# Ranking antibody Fv variants against an Smr domain-containing protein

The target was an Smr domain-containing protein from Bacillota.

Target sequence (residues cited without a prefix): MKEPFVTIDLHGMRQDEAIKIIDKAIAAADATTYQIRLIHGYNRGTSLRTMIYDWYRYESKIKRIIPGDNPGITILVMRELYGT

Starting Fv (heavy chain H: and light chain L:, each numbered sequentially): VH: QVQLVQSGAEVKKPGASVKVSCKASGYTSTENYVNWMRQAPGQGLEWMGWIYAATRKTTYADKFQGRVTFTLDTSISTAYMELSRLRSDDTAVYYCARVDLTGDGGSGEKWGQGTLVTVSS VL: DVVMTQSPLSLPVTLGQPASISCRSSQSLVDSDSANQLHWYLQKPGQSPQLLIYLNSFREWGVPDRFSGSGSGTDFTLKISRVEAEDVGVYYCMQGLESPFTFGQGTKLEIK

This is the structural model for those sequences.
């Protein structure tokens, strides 16, 4: 079985660097990818989190962008477990 | 680790209503779905519908539309299923199954222990 | 409604031997993102169902790697490479593509 979670540590990256890494992860995502979990932190402001929502809200491979279980994590939901 | 605890067994007469509770222990986000299923004695599983906690949007299986209501009390992390106009063929074990989209490891799905509802004819 | 048909309905197996359970759907379970909306559950005696395999591809946390899902579209198989005593119970497939979500009728796995 393939790994359903892809975790990416973006902590401390510039936005342009983070975009390149996130784009690569989205391009590599396939039917076996459930979530891409983006660790960006929040103690130095919210610029990475804001960028993620602004840049990826229309990405067709992403079903939803949701907050993680803490404010330093954003989740790209790539698959729904149930049809809507 | 999140656990789901359902309310105790109930005996009802035809025509009555029943309300089953499903309490999640521990802190939980609103990024979750609560499914409701039932299992008649010696039978398979039947999906009744679900509620998305963040919006409280409900989807009911057509068979139960008009008789079932799903609600949430987020202050006590509890989901409810109310089934009205009970009949003898509603006798079943009722399950909640909560899918936490923010959880770490796996699907995030947990099931309650089940609640036997007996409708005497 | 999507009809889910399992076979066999009763599956006696010798400890340590492989087992396979078939699930067929009345329509394709492939969603618009090429994922199969098919899940496998085990209900051990006296217990609630537990998720084993979701999207026919992912093992749930804590599920041993001897469990796997295969197939696509309308034909799916749950495989257990080496059956253990703790695997006894009723196995269900479930489709999550189209409401109402529906289960197969179950396969009772027993140790002979």
């Amino acid at each position: 079985m393939k790994e359903p979670f892809v975790t990416i540590d973006l902590h401390g990256m510039r936005q342009d660097e983070a975009i390149k890494i996130i784009d690569k992860a989205i391009a590599a995502a396939d039917a076996t990818t459930y979530q891409i979990r983006l660790i960006h932190g929040y103690n130095r402001g919210t610029s990475l989190r804001t960028m993620i929502y602004d840049w990826y809200r229309y990405e067709s491979k992403i079903k939803r962008i949701i907050p993680g279980d803490n404010p330093g994590i954003t989740i790209l939901v790539m698959r729904e477990l149930y049809g809507t | 680790q999140v656990q789901l605890v359902q309310s105790g067994a109930e005996v009802k007469k035809p025509g009555a209503s029943v309300k089953v509770s499903c309490k999640a222990s521990g802190y939980t986000s609103t990024e979750n779905y609560v499914n409701w299923m039932r299992q008649a004695p010696g039978q398979g599983l039947e999906w009744m519908g679900w509620i998305y906690a963040a919006t409280r949007k409900t989807t009911y299986a057509d068979k139960f539309q008009g008789r079932v209501t799903f609600t949430l009390d987020t202050s006590i992390s509890t989901a409810y299923m109310e089934l009205s106009r009970l009949r003898s063929d509603d006798t079943a074990v009722y399950y909640c199954a909560r899918v936490d989209l923010t959880g770490d490891g796996g699907s995030g799905e947990k099931w309650g222990q089940g609640t036997l509802v007996t409708v005497s004819s | 409604d999507v009809v889910m048909t399992q076979s066999p309905l009763s599956l006696p197996v010798t400890l340590g031997q492989p087992a396979s359970i078939s699930c067929r759907s009345s329509q394709s379970l492939v969603d618009s993102d090429s994922a199969n909306q098919l899940h496998w559950y085990l209900q051990k005696p006296g217990q609630s169902p537990q998720l084993l395999i979701y999207l026919n591809s992912f093992r749930e946390w804590g599920v041993p790697d001897r469990f796997s899902g295969s197939g696509s579209g309308t034909d799916f198989t749950l495989k257990i490479s080496r059956v253990e005593a703790e695997d006894v119970g009723v196995y269900y497939c479930m489709q999550g593509l189209e409401s109402p979500f529906t289960f197969g009728q179950g396969t009772k796995l027993e140790i002979k």

All structures and binding effects described here were computed predictions, and none was measured.

## Round 1: L:Asp33→Val

In CDR-L1, L:Asp33 formed a salt bridge with the target's Lys63 and a backbone hydrogen bond with Arg79. The valine variant ranked worse than the starting design, which remained the incumbent. No reliable pose emerged, so its contacts could not be read. Valine cannot pair with a lysine's charge, which offered a plausible explanation.

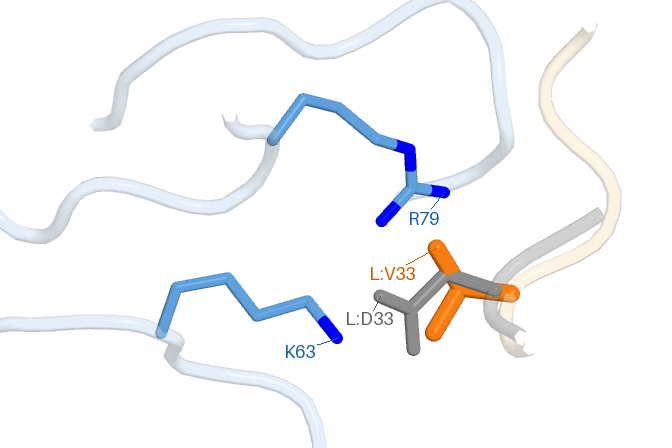
L:Asp33→Val, with the old side chain in gray, the new one in orange, and target residues Lys63 and Arg79 in blue. Here and below, any dashes link polar atoms that lie close in one sampled model; the text follows the consensus of the predictions, so the two can differ.

## Round 2: H:Gly106→Leu

H:Gly106, in CDR-H3, only grazed Phe5 and Tyr34. Leucine left the ranking about the same and was not kept. It packed against Pro4 and Tyr34, while contacts elsewhere were reshuffled: H:Tyr33 gained a hydrogen bond to Arg64, and Tyr82 exchanged H:Glu109 for H:Asn35 as a hydrogen-bond partner and lost its packing with L:Met94. The gains and losses may have cancelled.

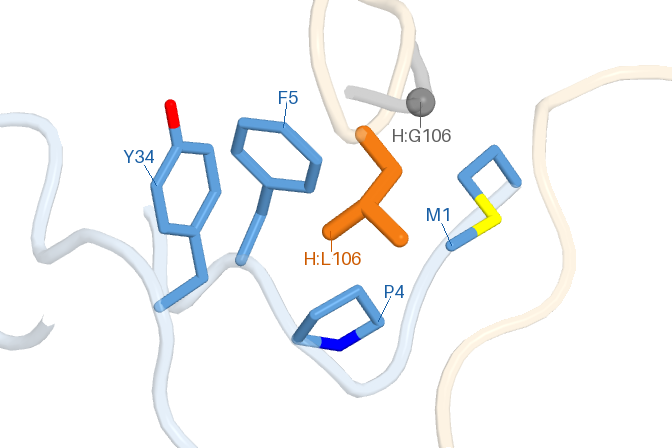
H:Gly106→Leu beside target residues Met1, Pro4, Phe5 and Tyr34.

## Round 3: L:Ser34→Asn

This CDR-L1 serine had only a marginal contact with Ala31. The predicted effect of asparagine was neutral, and the incumbent stood. The new side chain found no lasting partner on the target, suggesting that neither polar residue contributed much here.

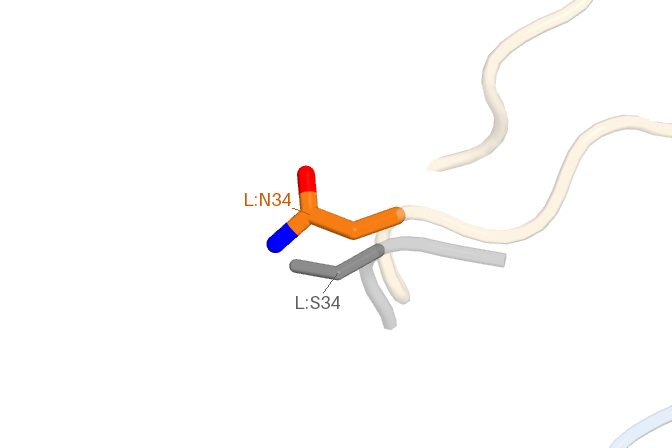
L:Ser34→Asn, with no target residue near enough to be drawn.

## Round 4: H:Gly106→Tyr

The CDR-H3 glycine lying loosely beside Phe5 and Tyr34 was next replaced with an aromatic residue. The variant ranked about level with the incumbent, and glycine stayed. Tyrosine merely brushed Phe5. Elsewhere, H:Asp104 gained packing against Arg37 and L:Gln37 a hydrogen bond to the Tyr82 backbone, while L:Arg59 lost Met1. As with leucine, the position seemed to tolerate bulk without rewarding it.

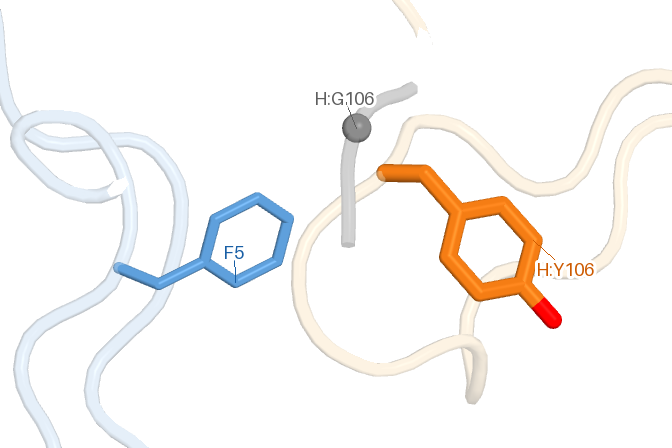
H:Gly106→Tyr and the target's Phe5.

## Round 5: H:Asp104→Trp

H:Asp104, also in CDR-H3, made only slight contact with Arg37. With tryptophan the design ranked far better and became the incumbent.

H:Trp104 packed against Arg37 and hydrogen-bonded to Asp69. Along the same loop, H:Leu101 gained a backbone hydrogen bond to Arg37, and H:Thr102 packed against Ile75. An indole offers a broad face for an arginine to lie on and an NH that can donate to a carboxylate, so it probably suited both target residues at once. Aspartate had formed no salt bridge with Arg37 despite its charge, and may have been unfavorable near Asp69.

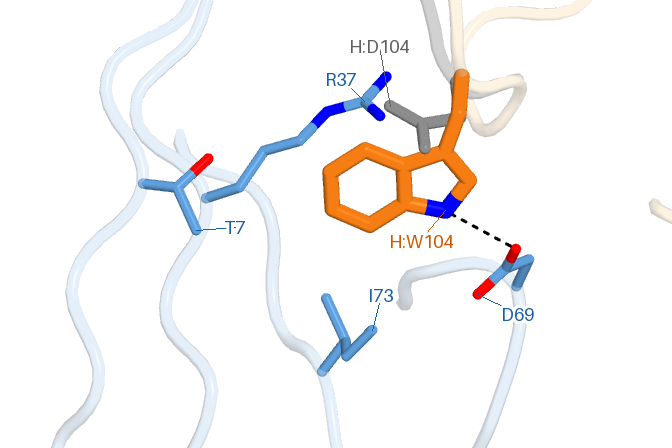
H:Asp104→Trp among target residues Thr7, Arg37, Asp69 and Ile73.

## Round 6: H:Thr102→Ser

In the new incumbent, H:Thr102 of CDR-H3 rested against Gly68, Asp69 and Ile75. Trimming it to serine was expected to reduce affinity, so threonine was retained. Serine kept only the Gly68 contact, and H:Leu101 lost its packing against Ile66, although H:Trp104 picked up Ile73. Since both residues carry a hydroxyl, the difference pointed to threonine's methyl group, which likely filled space against the target and helped shape the loop.

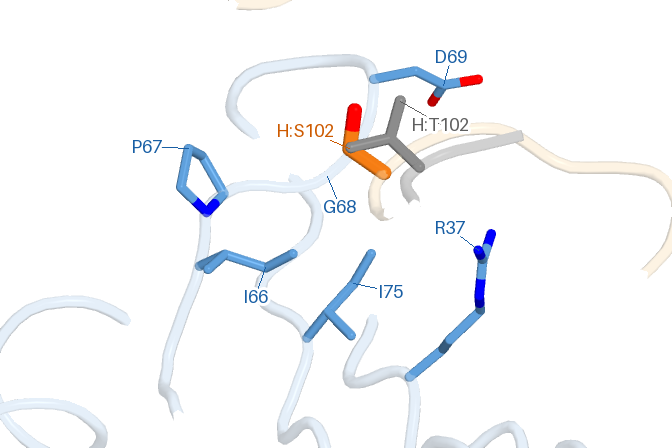
H:Thr102→Ser with target residues Arg37, Ile66, Pro67, Gly68, Asp69 and Ile75.

## Round 7: L:Gly96→Leu

L:Gly96, in CDR-L3, shared a backbone-to-backbone hydrogen bond with Gly83. The predicted effect of leucine was negative, and the mutation was dropped.

Leucine packed against Tyr82, but the Gly83 bond disappeared, as did the hydrogen bonds from L:Gln37 and L:His39 to the backbones of Glu80 and Leu81. New contacts elsewhere, including a bond from H:Asn35 to Tyr82, did not compensate. A side chain here probably kept the target's C-terminal segment from lying close against the light chain.

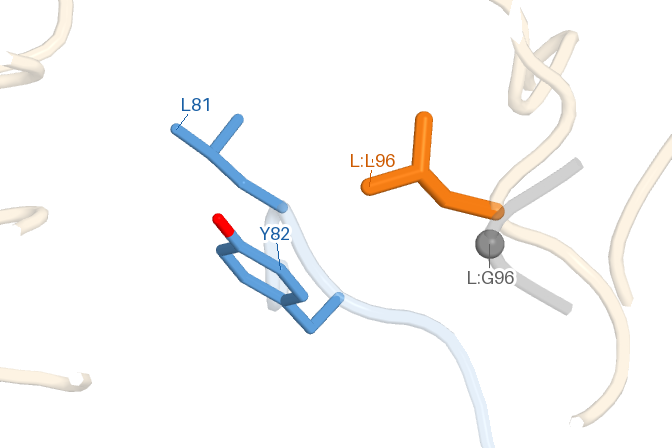
L:Gly96→Leu next to the target's Leu81 and Tyr82.

## Round 8: L:Gly96→Val

The same glycine, with its main-chain bond to Gly83, was changed to valine. This variant ranked far worse, leaving the incumbent in place.

Valine held no consistent target contact, and the binding pose shifted. H:Val99 and H:Leu101 now packed against Leu81, but H:Leu101 lost Ile66 and its bond to Arg37, and H:Trp104 lost its bond to Asp69. Valine branches right next to the backbone and may have been even harder to accommodate than leucine, with consequences reaching CDR-H3.

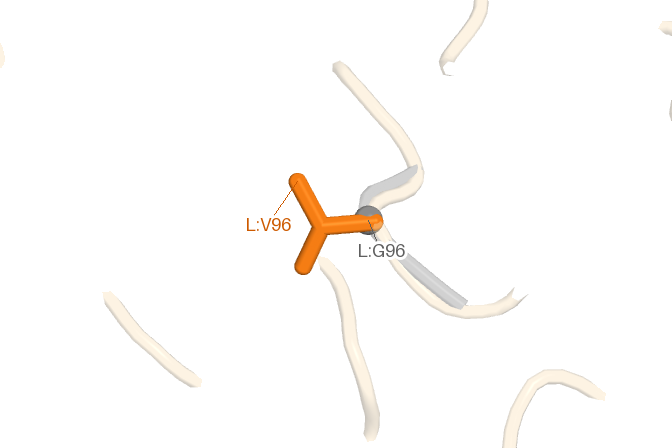
L:Gly96→Val, with the old binder laid onto the new pose and no target residue close enough to be drawn.

## Round 9: H:Ser107→Ile

H:Ser107 of CDR-H3 lightly touched Tyr34 and Leu81. Isoleucine was expected neither to help nor to hurt, and was not carried forward. It packed against both residues, and H:Val99 also reached Leu81. However, Leu81 lost its backbone hydrogen bond with L:His39 and its packing with L:Leu55, so heavy-chain contacts apparently came at the light chain's expense.

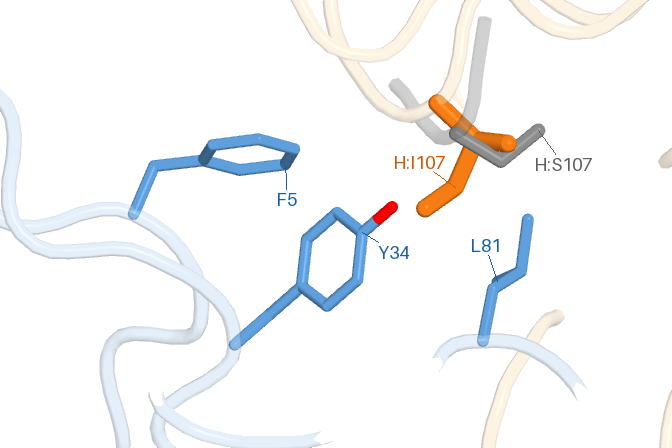
H:Ser107→Ile alongside target residues Phe5, Tyr34 and Leu81.

## Round 10: H:Trp104→Pro

Proline replaced the CDR-H3 tryptophan that lay against Arg37 and bonded to Asp69. The design ranked worse, and tryptophan stayed. Proline only skimmed Phe5, Arg37 and Asp69, and a backbone hydrogen bond to Arg37 passed from H:Leu101 to H:Thr102. Its small ring has neither an aromatic face nor a hydrogen-bond donor, which likely accounted for the decline.

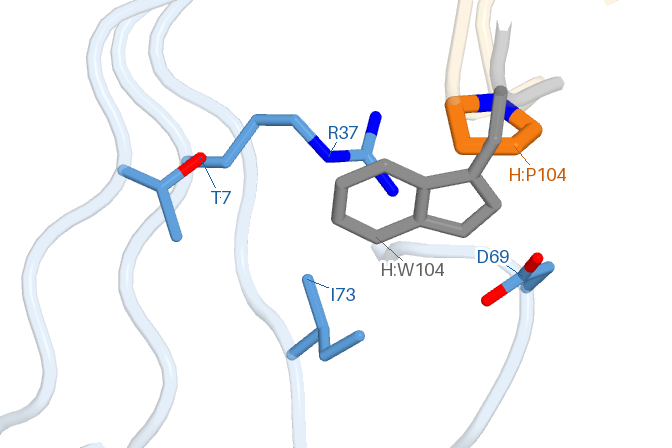
H:Trp104→Pro with target residues Thr7, Arg37, Asp69 and Ile73.

## Round 11: H:Trp104→Thr

H:Trp104, the partner of Arg37 and Asp69, was then exchanged for a small polar residue. The mutation was expected to hurt binding and was set aside. Threonine scarcely reached Arg37 and made no bond to Asp69. Two contacts that had arrived with tryptophan also vanished: the H:Leu101 backbone bond to Arg37 and the H:Thr102 packing against Ile75. This suggested that the indole also helped seat its neighbors.

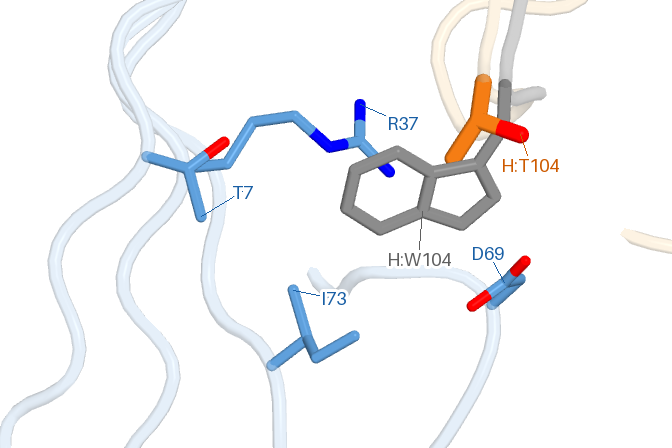
H:Trp104→Thr near the target's Thr7, Arg37, Asp69 and Ile73.

## Round 12: H:Tyr33→Val

In the incumbent, H:Tyr33 of CDR-H1 hydrogen-bonded to Arg64. Valine had a negative predicted effect and was not adopted. It made no stable contact with the target, and H:Thr102 lost its packing against Asp69 and Ile75, although H:Ser107 gained a backbone bond to Tyr34. Valine presumably lacked both the reach and the polar group needed to engage Arg64.

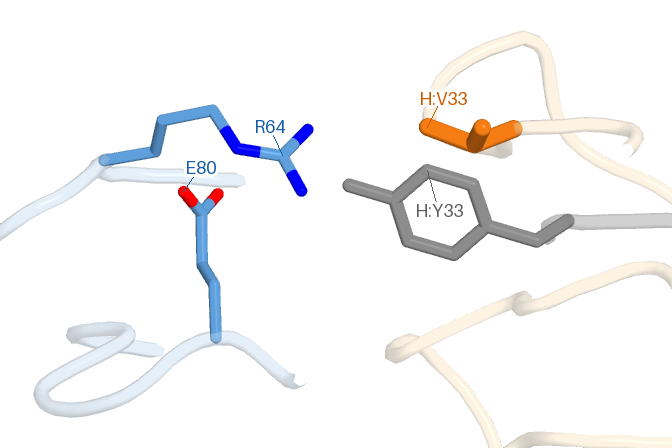
H:Tyr33→Val with target residues Arg64 and Glu80.

## Round 13: H:Gly103→Ser

H:Gly103, in CDR-H3, made a backbone hydrogen bond to Arg37. Serine was expected to enhance affinity, and this variant, still carrying H:Trp104, became the incumbent.

The Arg37 bond persisted, and serine added no contact of its own. Farther away, H:Asn35 gained a hydrogen bond to Tyr82, and L:Asp33 recovered the backbone bond to Arg79 seen in the starting design. Being less flexible than glycine, serine may have steadied the loop, though the local contacts did not establish a cause.

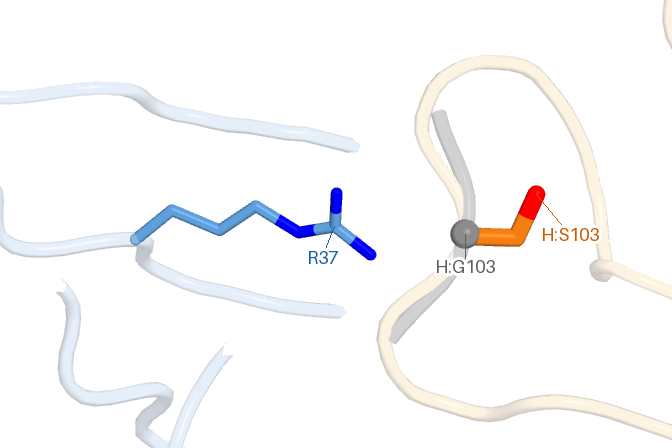
H:Gly103→Ser beside the target's Arg37.

## Round 14: L:Asp33→Asn

At this stage, L:Asp33 of CDR-L1 packed against Lys63, formed a salt bridge with it, and made a backbone bond to Arg79. Its amide counterpart ranked worse, so aspartate remained.

Asparagine had only glancing contacts with Ala31, Lys63, Met78 and Arg79. Tyr82 also changed partners, gaining H:Glu109, L:Tyr41 and L:Met94 while losing H:Asn35 and L:Gln37. Asparagine is close to aspartate in size, so this result, together with the valine variant, implicated the negative charge.

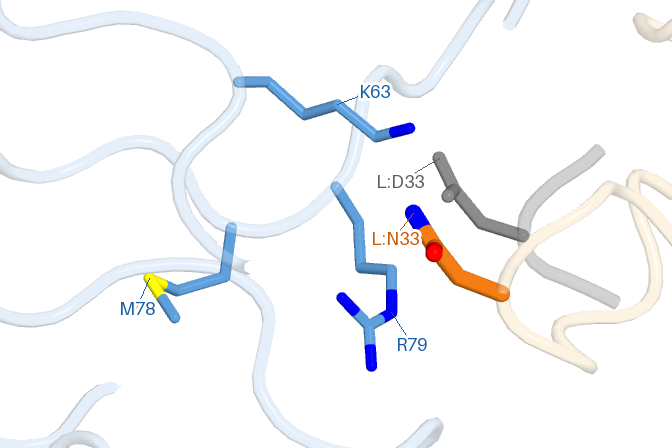
L:Asp33→Asn with target residues Lys63, Met78 and Arg79.

## Round 15: L:Leu97→Asn

L:Leu97, in CDR-L3, was just in touch with Gly83 and Thr84. The predicted effect of asparagine was positive, making this design the incumbent.

Asparagine itself only grazed Gly83. Elsewhere, L:Gln37 and L:His39 gained packing against Leu81, and L:Leu55 against Tyr34, while L:Gln37 lost a bond to the Tyr82 backbone. A polar residue may have suited this lightly contacted position better and let the light chain settle, but no new direct contact explained the gain.

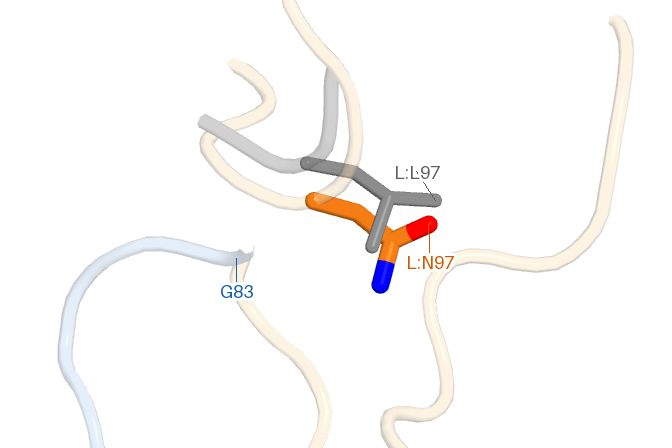
L:Leu97→Asn next to the target's Gly83.

## The top-ranked design

The best design combined H:Asp104→Trp, H:Gly103→Ser and L:Leu97→Asn. It ranked far better than the start, and its interface was predicted with confidence.

Final Fv: VH: QVQLVQSGAEVKKPGASVKVSCKASGYTSTENYVNWMRQAPGQGLEWMGWIYAATRKTTYADKFQGRVTFTLDTSISTAYMELSRLRSDDTAVYYCARVDLTSWGGSGEKWGQGTLVTVSS VL: DVVMTQSPLSLPVTLGQPASISCRSSQSLVDSDSANQLHWYLQKPGQSPQLLIYLNSFREWGVPDRFSGSGSGTDFTLKISRVEAEDVGVYYCMQGNESPFTFGQGTKLEIK

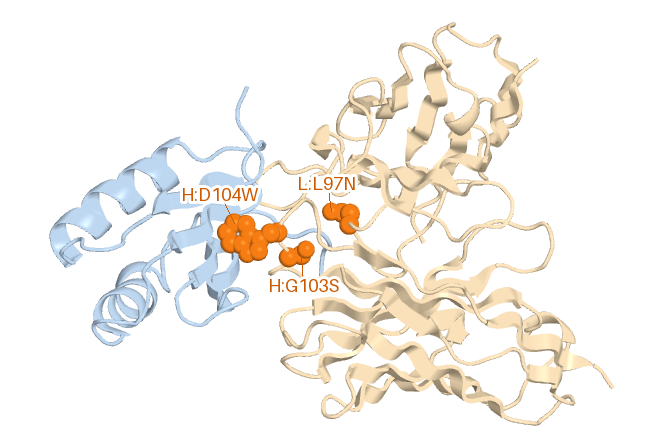
The whole final complex, with the target in pale blue, the binder in pale orange, and the side chains that differ from the start as orange spheres.

## What the predictions favored

One part of the modelled interface rested on CDR-H3. The predictions favored tryptophan at H:104, spanning Arg37 and Asp69, over aspartate, proline or threonine. They preferred threonine to serine at H:102, against Gly68, Asp69 and Ile75, and serine to glycine at H:103. H:Leu101 added packing against Ile66 and backbone bonds to Gln35 and Arg37, while H:Tyr33 and H:Tyr52 hydrogen-bonded to Arg64.

The other part held the target's C-terminal segment. Here the predictions favored glycine at L:96, bonded to the Gly83 backbone, and asparagine over leucine at L:97. The polar L:Gln37 and L:His39 bonded to the backbones of Glu80 and Leu81, and the aromatic H:Tyr33 and L:Phe101 packed against Tyr82. At L:33, a negatively charged aspartate was preferred opposite Lys63.

The changes to avoid, by these predictions, were neutralizing L:Asp33, shrinking H:Tyr33, H:Thr102 or H:Trp104, and placing a branched side chain at L:96, especially valine. Extra bulk at H:106 or H:107 brought no expected benefit, even where it added packing.